Q: This site combines a helix bearing exposed leucines with a strand edge offering backbone hydrogen bonds, and charged residues border both. How does one small protein cover the greasy surface while satisfying the polar groups? The target is a trafficking protein particle complex subunit from Giardia intestinalis, and the design is a 64-residue minibinder.

Target: MPPLQFYVYRRSGALLYFRAFEHADDAPMDMLAGLLFALRRSSVALTPGEDARLEFFKTDTYTCHIYETASGYWFVFLTRPESKPLSDELQAIYRDIFVPTVVKNLEWIPATSFQNNEAFTHALDLVVKNMPD

Starting binder: MSRRRGGRRERIVVGINLNGVFYRFVIDMPAFDTEEERRRQEEELRRRYREHLERILEEQRRRR

Structure prediction before any mutation:
């Protein structure tokens, strides 16, 4: 199933990038962030020294797929509930799109918004367009 | 027209990888319509999630 929306957050909760792929006037952005960071905070508090990775959570209306990078960025797809896991796709977006177009952009200040990065957006749109149905 | 979200309950399925082992569990909690309900929902989510994580960590500890 194609994703509905894509997000990049800092671990701290700051939204660095957002893209909607389908018409979604009522994006649950505030609720999504609340659930994500509530789950993340609990994981950190309970698992000091453990390797804990939240991979997804699913509600009746959507599945949120998550890939957290070592540098503290969260790559997130929002899909319909029945979607297959997208961790590999998120890792590929980090490796093949984010690194070349954002990290290697000398004008970008790390850990800040890259919302206006057209090269990232163009490449992201192509990847999403070519995802299997 | 339609019934409220599953009778005012919401099920959240969580997938987590802890130390290379994948765990999947369900958290059942009230749906929300207001900001106050959202705060309560988040509190309930955190409590239930903590319970699941503690159980999983205990299981892993017993196997080490």

A: The starting design, our current lead, pairs its first strand with the target's strand and lays its helix against the target's helix. All structures and outcomes here are computed predictions, so real binding may differ.

Q: What does Arg11→His/Gly15→His do? On the binder's first strand, Arg11 grazes target Lys58 to Asp60, and Gly15 makes backbone hydrogen bonds with target Glu55 and Phe56.

A: The predicted effect is negative. His15 keeps those bonds and leans on target Phe56, which binder Phe22 no longer covers. The rings may compete for space, though neither swap is isolated.

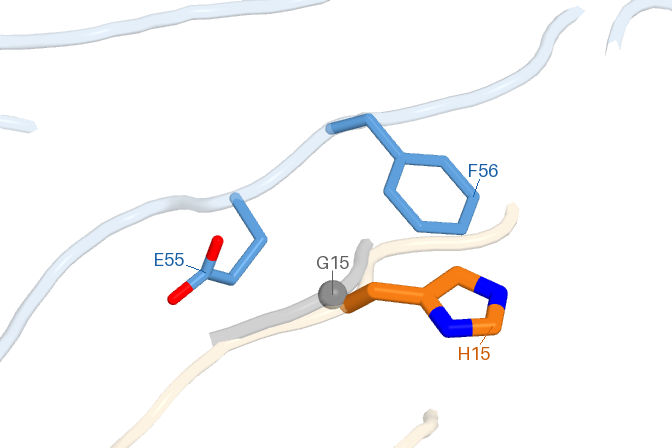
Gly15→His beside target Glu55 and Phe56, with the old side chain gray, the new one orange and target residues blue. Throughout, dashed lines are the polar contacts of just the one model drawn; the text goes by what most predictions agree on, which may be fewer bonds.

Q: And Val13→Tyr/Asn19→Tyr? Val13 pairs with the backbone of target Lys58, while Asn19, in a loop, hydrogen-bonds to target Glu50 and the Asp51 backbone.

A: The modelled interaction gets much weaker. Both tyrosines keep their backbone pairing and add packing, but Asn19's side-chain bonds vanish. A bulky ring probably substitutes poorly for that compact amide.

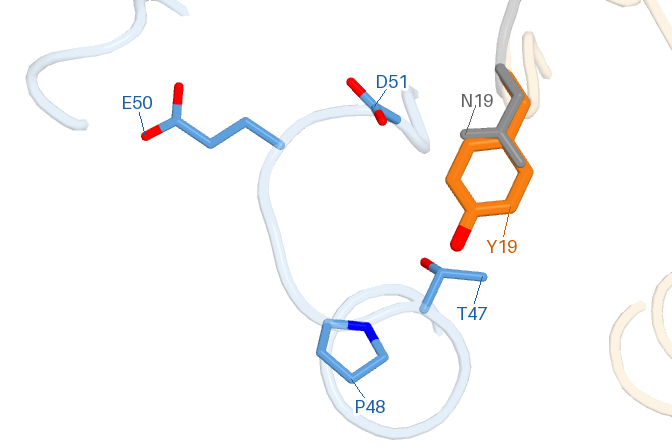
Asn19→Tyr with target Thr47, Pro48, Glu50 and Asp51.

Q: What about Glu10→Ser/Asn19→Tyr? The same loop swap joins one at Glu10, a strand residue brushing target Thr59 and Asp60.

A: Its predicted effect is negative. Ser10 has no lasting contact, and Tyr19 rests against target Glu50 without any of Asn19's hydrogen bonds, whose loss is the likelier cause.

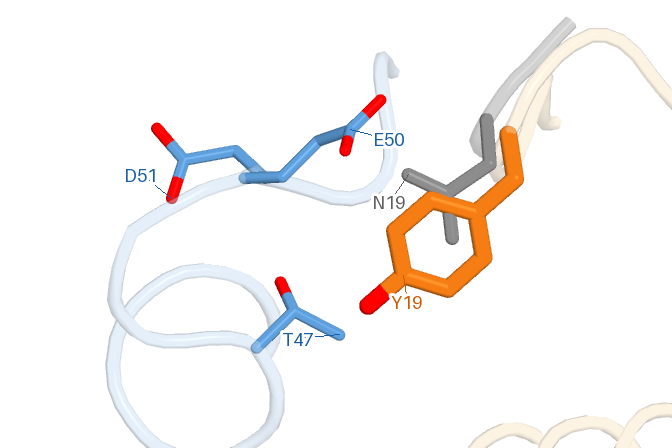
Asn19→Tyr near target Thr47, Glu50 and Asp51.

Q: How does Ile12→Asn/Val13→Leu fare? Ile12 lies against target Phe57 and Thr59, beside Val13's backbone link to target Lys58.

A: The predicted effect is strongly negative, and the binder cannot be placed reliably. Putting a polar amide where isoleucine meets an aromatic ring may unsettle the strand, but there are no dependable contacts to confirm this.

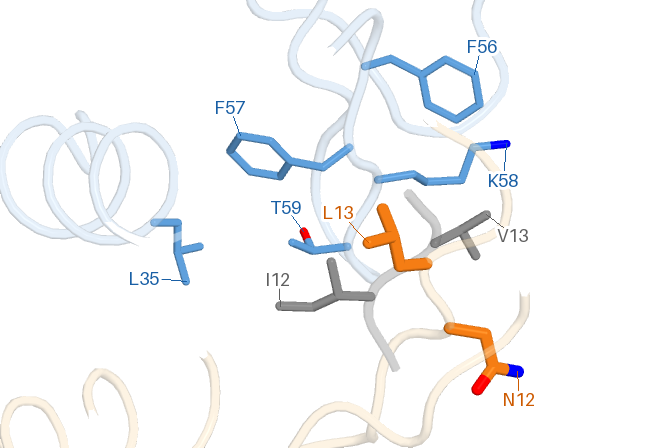
Ile12→Asn/Val13→Leu laid onto the earlier pose, with target Leu35, Phe57, Lys58 and Thr59.

Q: What happens with Glu10→Asp/Arg46→Gln? Glu10 is peripheral, while Arg46, on the binder helix, touches target Ala38 near the similarly positive Arg41.

A: The prediction is essentially unchanged. Asp10 makes no stable contact, and Gln46 still touches target Ala38. Removing the like-charge pairing seems insufficient in this variant.

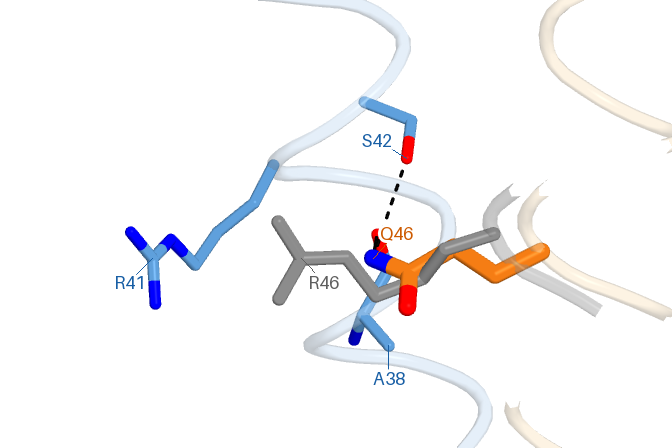
Arg46→Gln with target Ala38, Arg41 and Ser42.

Q: And Val14→Ile/Tyr49→Asn? Val14 skims the target strand. Tyr49, on the binder helix, covers target Leu39, Ser42 and Ser43 and hydrogen-bonds to Ser43.

A: The modelled interaction gets weaker, although both new residues touch target Leu39 and Asn49 bonds to both serines. Those bonds probably cannot replace the broad packing of an aromatic ring.

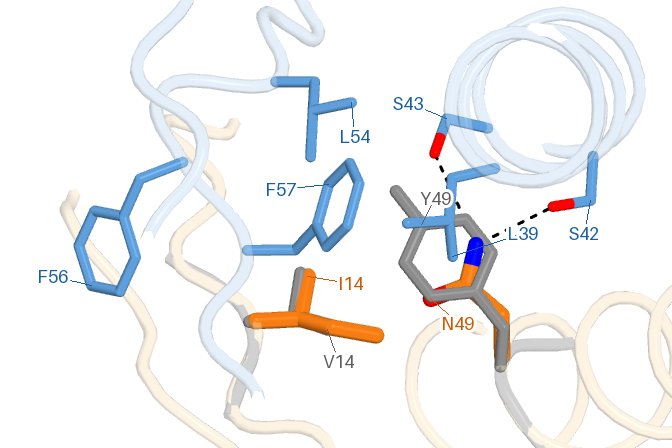
Val14→Ile/Tyr49→Asn among target Leu39, Ser42, Ser43 and Phe56.

Q: What of Gly15→Met/Arg50→Val? Gly15 pairs with the target strand, and helix residue Arg50 rests on target Leu46.

A: The predicted effect is neutral. The binder adopts a different pose in which neither new residue holds a contact, so this says little about what fits the original arrangement.

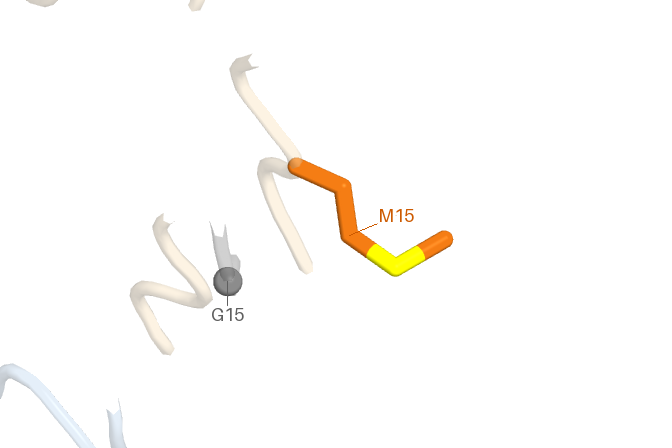
Gly15→Met, with the old binder laid onto the new pose.

Q: How about Glu54→Gln/Arg64→Ala? Glu54, on the binder helix, touches target Leu46, while terminal Arg64 has no regular partner.

A: The modelled interaction stays about level. Gln54 keeps the leucine contact and Ala64 remains free, suggesting that neither original charge is essential.

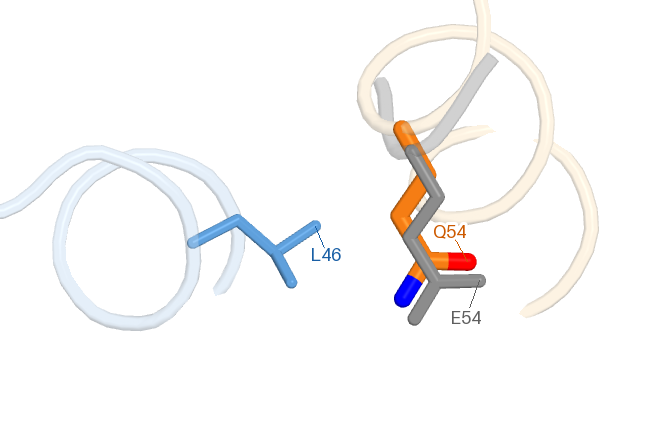
Glu54→Gln beside target Leu46.

Q: What follows from Asn19→Tyr/Leu57→Lys? Asn19 makes the loop's hydrogen bonds, and helix residue Leu57 sits against target Leu46, Thr47 and Glu50.

A: The predicted effect is negative. Tyr19 trades its bonds for packing against target Glu50. Lys57 bonds to the target's Leu46 backbone but retains packing only with Thr47. Either loss could be responsible.

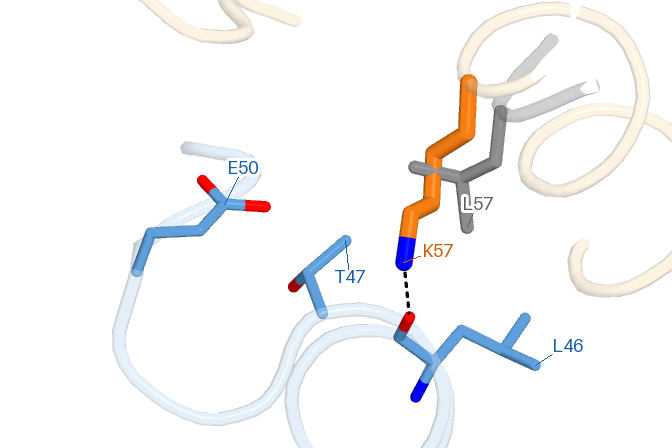
Leu57→Lys with target Leu46, Thr47 and Glu50.

Q: And Asn17→Thr/Arg46→Glu? Strand residue Asn17 touches and hydrogen-bonds to target Arg53 and Glu55, while Arg46 meets target Ala38 near Arg41.

A: The modelled interaction gets stronger, and this variant becomes the current lead. Thr17 keeps the hydrogen bonds, while Glu46 forms a salt bridge with target Arg41 and bonds to Ser42. Turning repulsion into attraction plausibly helps, as may threonine's preference for strands, but their shares cannot be separated.

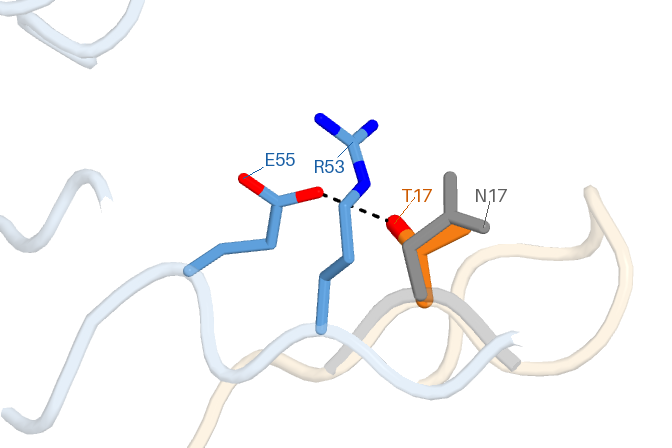
Asn17→Thr beside target Arg53 and Glu55.

Q: From that lead, what does Ile16→Leu/Glu42→Ile do? Strand residue Ile16 lightly touches target Ser43 and Arg53 to Glu55, and helix residue Glu42 meets target Gly34.

A: It makes no appreciable predicted difference. The pose shifts and neither new side chain settles on the target, so the added hydrophobic surface apparently goes unused.

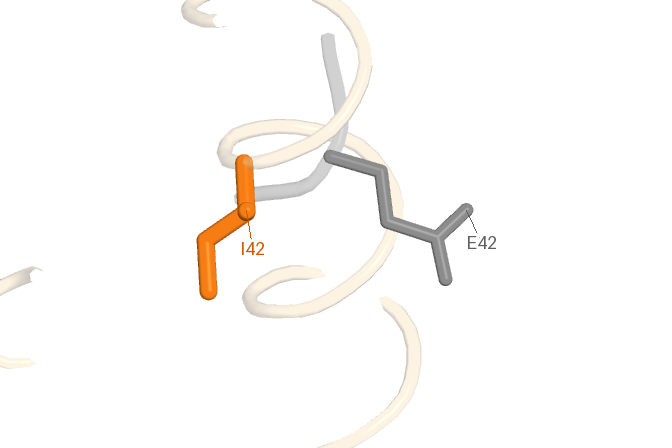
Glu42→Ile, with the old binder superimposed on the new pose.

Q: And Ile16→Leu/Leu45→Ile? Ile16 has those faint contacts, and Leu45, on the binder helix, lies against target Leu35 and Leu39.

A: The modelled interaction holds steady. Leu16 only grazes the target strand, and Ile45 keeps target Leu35 but loses Leu39. This patch seems to tolerate a different hydrophobic shape.

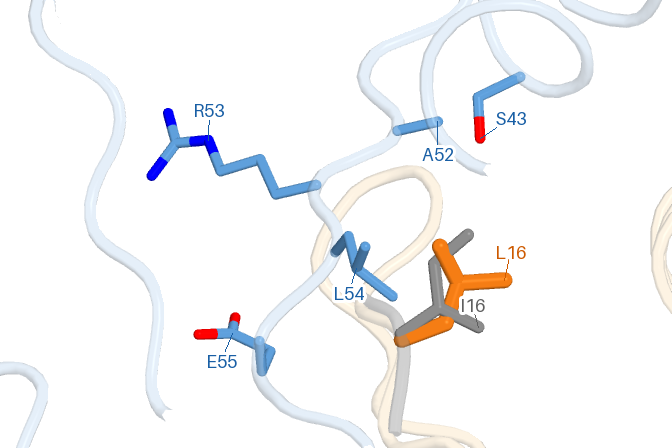
Ile16→Leu near target Ser43, Arg53, Leu54 and Glu55.

Q: What about Gln41→Val/Glu46→Asn? On the binder helix, Gln41 has no settled contact, while Glu46 engages target Arg41 and Ser42.

A: The predicted effect is neutral. The pose differs, with neither new residue engaged. The rearrangement may offset the missing salt bridge, which cautions against calling that bridge indispensable.

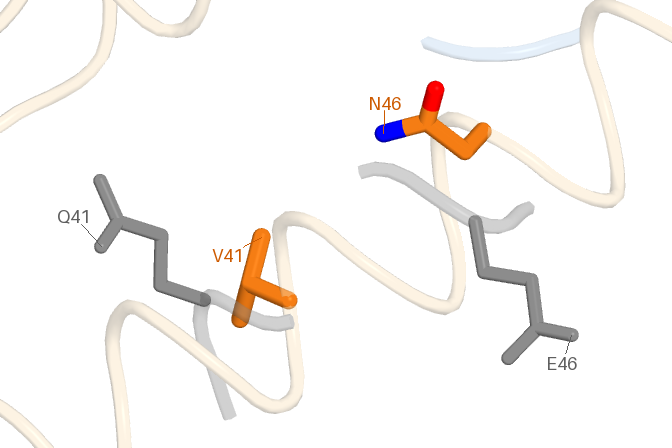
Gln41→Val/Glu46→Asn, with the old binder laid onto the new pose.

Q: How does Tyr49→Phe/Leu57→Asn compare? Tyr49 covers target Leu39 and Ser42 and bonds to Ser43, while Leu57 covers target Leu46, Thr47 and Glu50.

A: Here the modelled interaction gets weaker. Phe49 preserves the ring's packing but lacks the hydroxyl bond. Asn57 gives up leucine's packing for a bond to the target's Leu46 backbone. That lost coverage may be the cost, though this variant alone cannot tell.

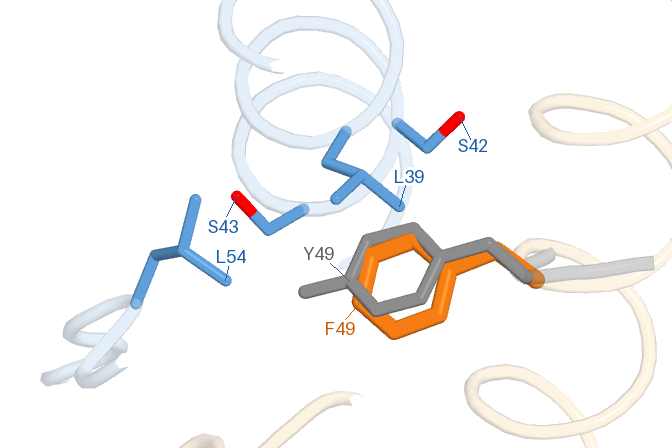
Tyr49→Phe with target Leu39, Ser42, Ser43 and Leu54.

Q: And Arg24→Glu/Arg38→Glu? Arg24, on the binder's second strand, brushes target Phe56, and helix residue Arg38 touches target Met31.

A: The prediction hardly moves. Glu24 keeps the faint contact, while Glu38 lets go of the methionine. Both charges appear to matter little.

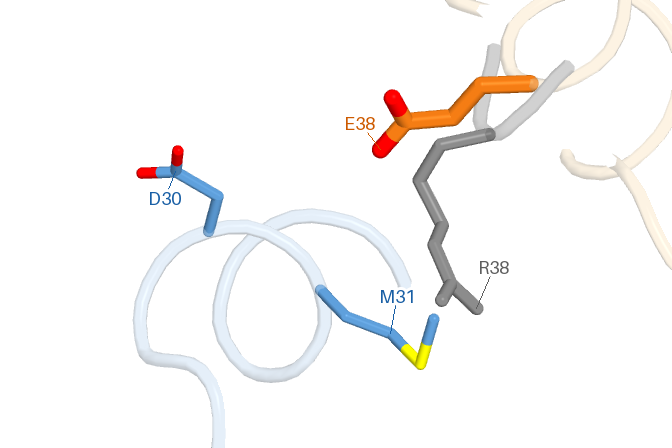
Arg38→Glu near target Asp30 and Met31.

Q: What does Glu35→Asn/Glu42→Arg bring? Early in the binder helix, Glu35 lacks a steady partner and Glu42 rests on target Gly34.

A: The modelled interaction is much the same. Asn35 stays unengaged, and Arg42 merely skims target Gly34, Leu35 and Ala38. This end of the helix looks permissive.

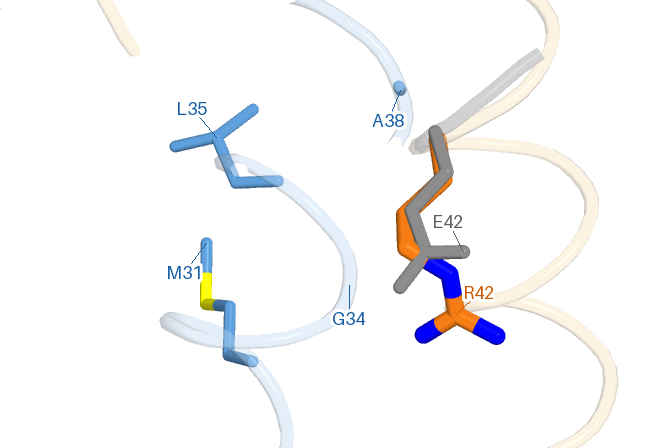
Glu42→Arg with target Met31, Gly34, Leu35 and Ala38.

Q: What about Ile16→Leu/Glu54→Arg? Ile16 grazes target Ser43 and the strand, and Glu54 touches target Leu46.

A: The predicted effect is positive, so both swaps join the current lead. Leu16 still grazes the strand and Arg54 still touches target Leu46, leaving the gain unexplained by their contacts. The earlier Leu16 variants are neutral, which points tentatively to Arg54, perhaps through longer-range attraction to acidic target residues such as Glu50.

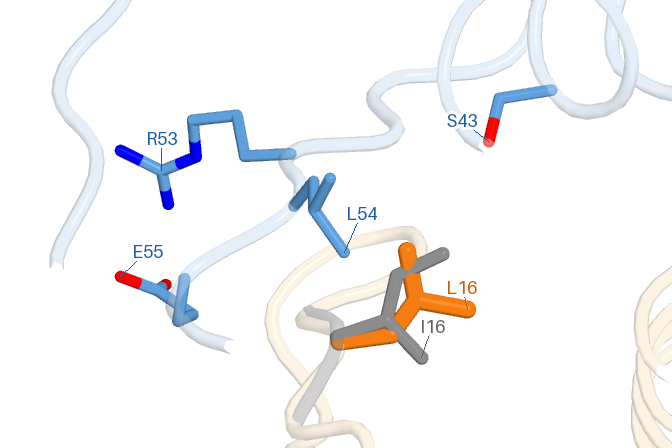
Ile16→Leu beside target Ser43, Arg53, Leu54 and Glu55.

Q: On that background, how does Leu16→Val/Leu53→Arg fare? Leu16 skims the target strand, while helix residue Leu53 lies on target Leu46 and Thr47.

A: The modelled interaction gets weaker. Val16 changes little. The binder's new Arg53 touches target Ser42, Ser43 and Leu46 and bonds to the Ser42 backbone. Meanwhile, binder Glu46 and Arg50 lose their bonds to that serine, and binder Asn19 loses its bond to target Glu50. The long, charged side chain probably disrupts an existing network.

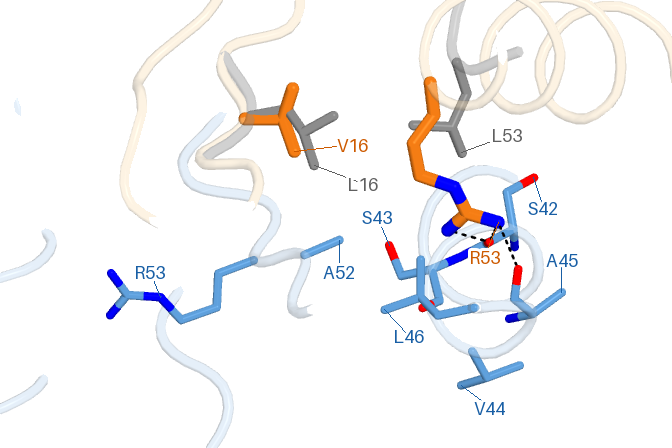
Leu16→Val/Leu53→Arg among target Ser42, Ser43, Leu46 and Arg53.

Q: And Arg11→Glu/Tyr49→Phe? Arg11 brushes target Lys58 to Asp60, while Tyr49 covers target Leu39 and Ser42 and bonds to Ser43.

A: The predicted effect is neutral. Glu11 stays marginal, and Phe49 lies against all three of tyrosine's partners without the hydrogen bond. The hydroxyl therefore seems dispensable, making Leu57→Asn the likelier problem in the earlier Phe49 variant.

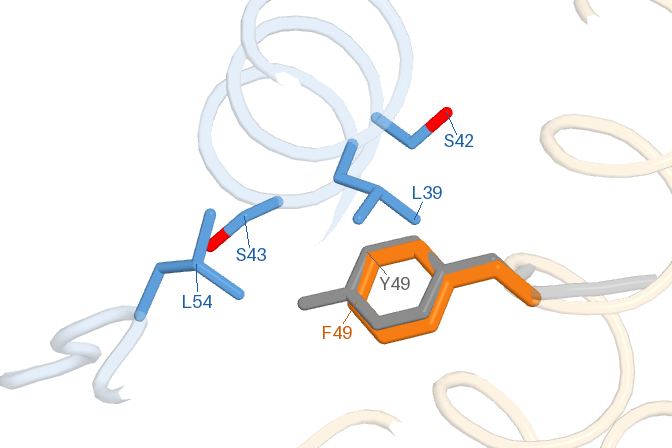
Tyr49→Phe beside target Leu39, Ser42, Ser43 and Leu54.

Q: Which design comes out best overall?

A: The one carrying Ile16→Leu/Asn17→Thr/Arg46→Glu/Glu54→Arg. Its interface is confidently predicted, and its modelled interaction is stronger than the starting design's.

Final binder: MSRRRGGRRERIVVGLTLNGVFYRFVIDMPAFDTEEERRRQEEELERRYREHLRRILEEQRRRR

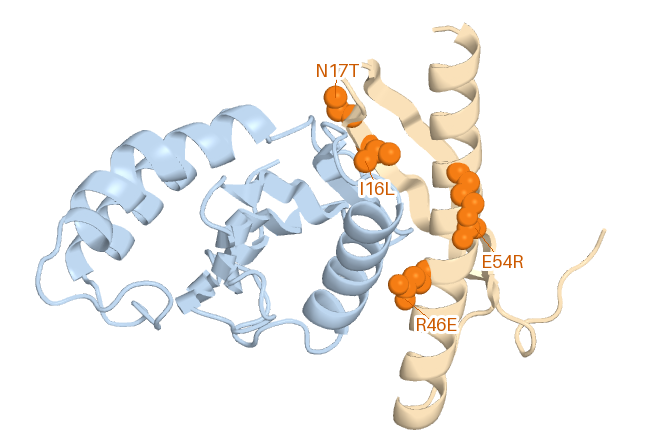
The final complex, with the target pale blue, the binder pale orange and side chains that differ from the start as orange spheres.

Q: So what does this target want from a binder?

A: The predictions favor a strand paired to the target through the backbones of binder residues 13, 15 and 17. They favor a hydrophobic residue at 12 against target Phe57, glycine at 15 in this pose, a small polar residue at 17, and asparagine at 19 bonding to target Glu50 and Asp51.

On the binder helix, they favor a hydrophobic residue at 45, an aromatic ring at 49 over target Leu39, and leucines at 53 and 57 around target Leu46. Glutamate at 46, facing target Arg41, and arginine at 54 each accompany a predicted gain.

They argue against tyrosine at 19, a polar residue at 12, a small amide at 49, and charged or polar replacements for those two leucines, even when a new hydrogen bond forms. Because every variant combines swaps, each of these preferences remains an inference.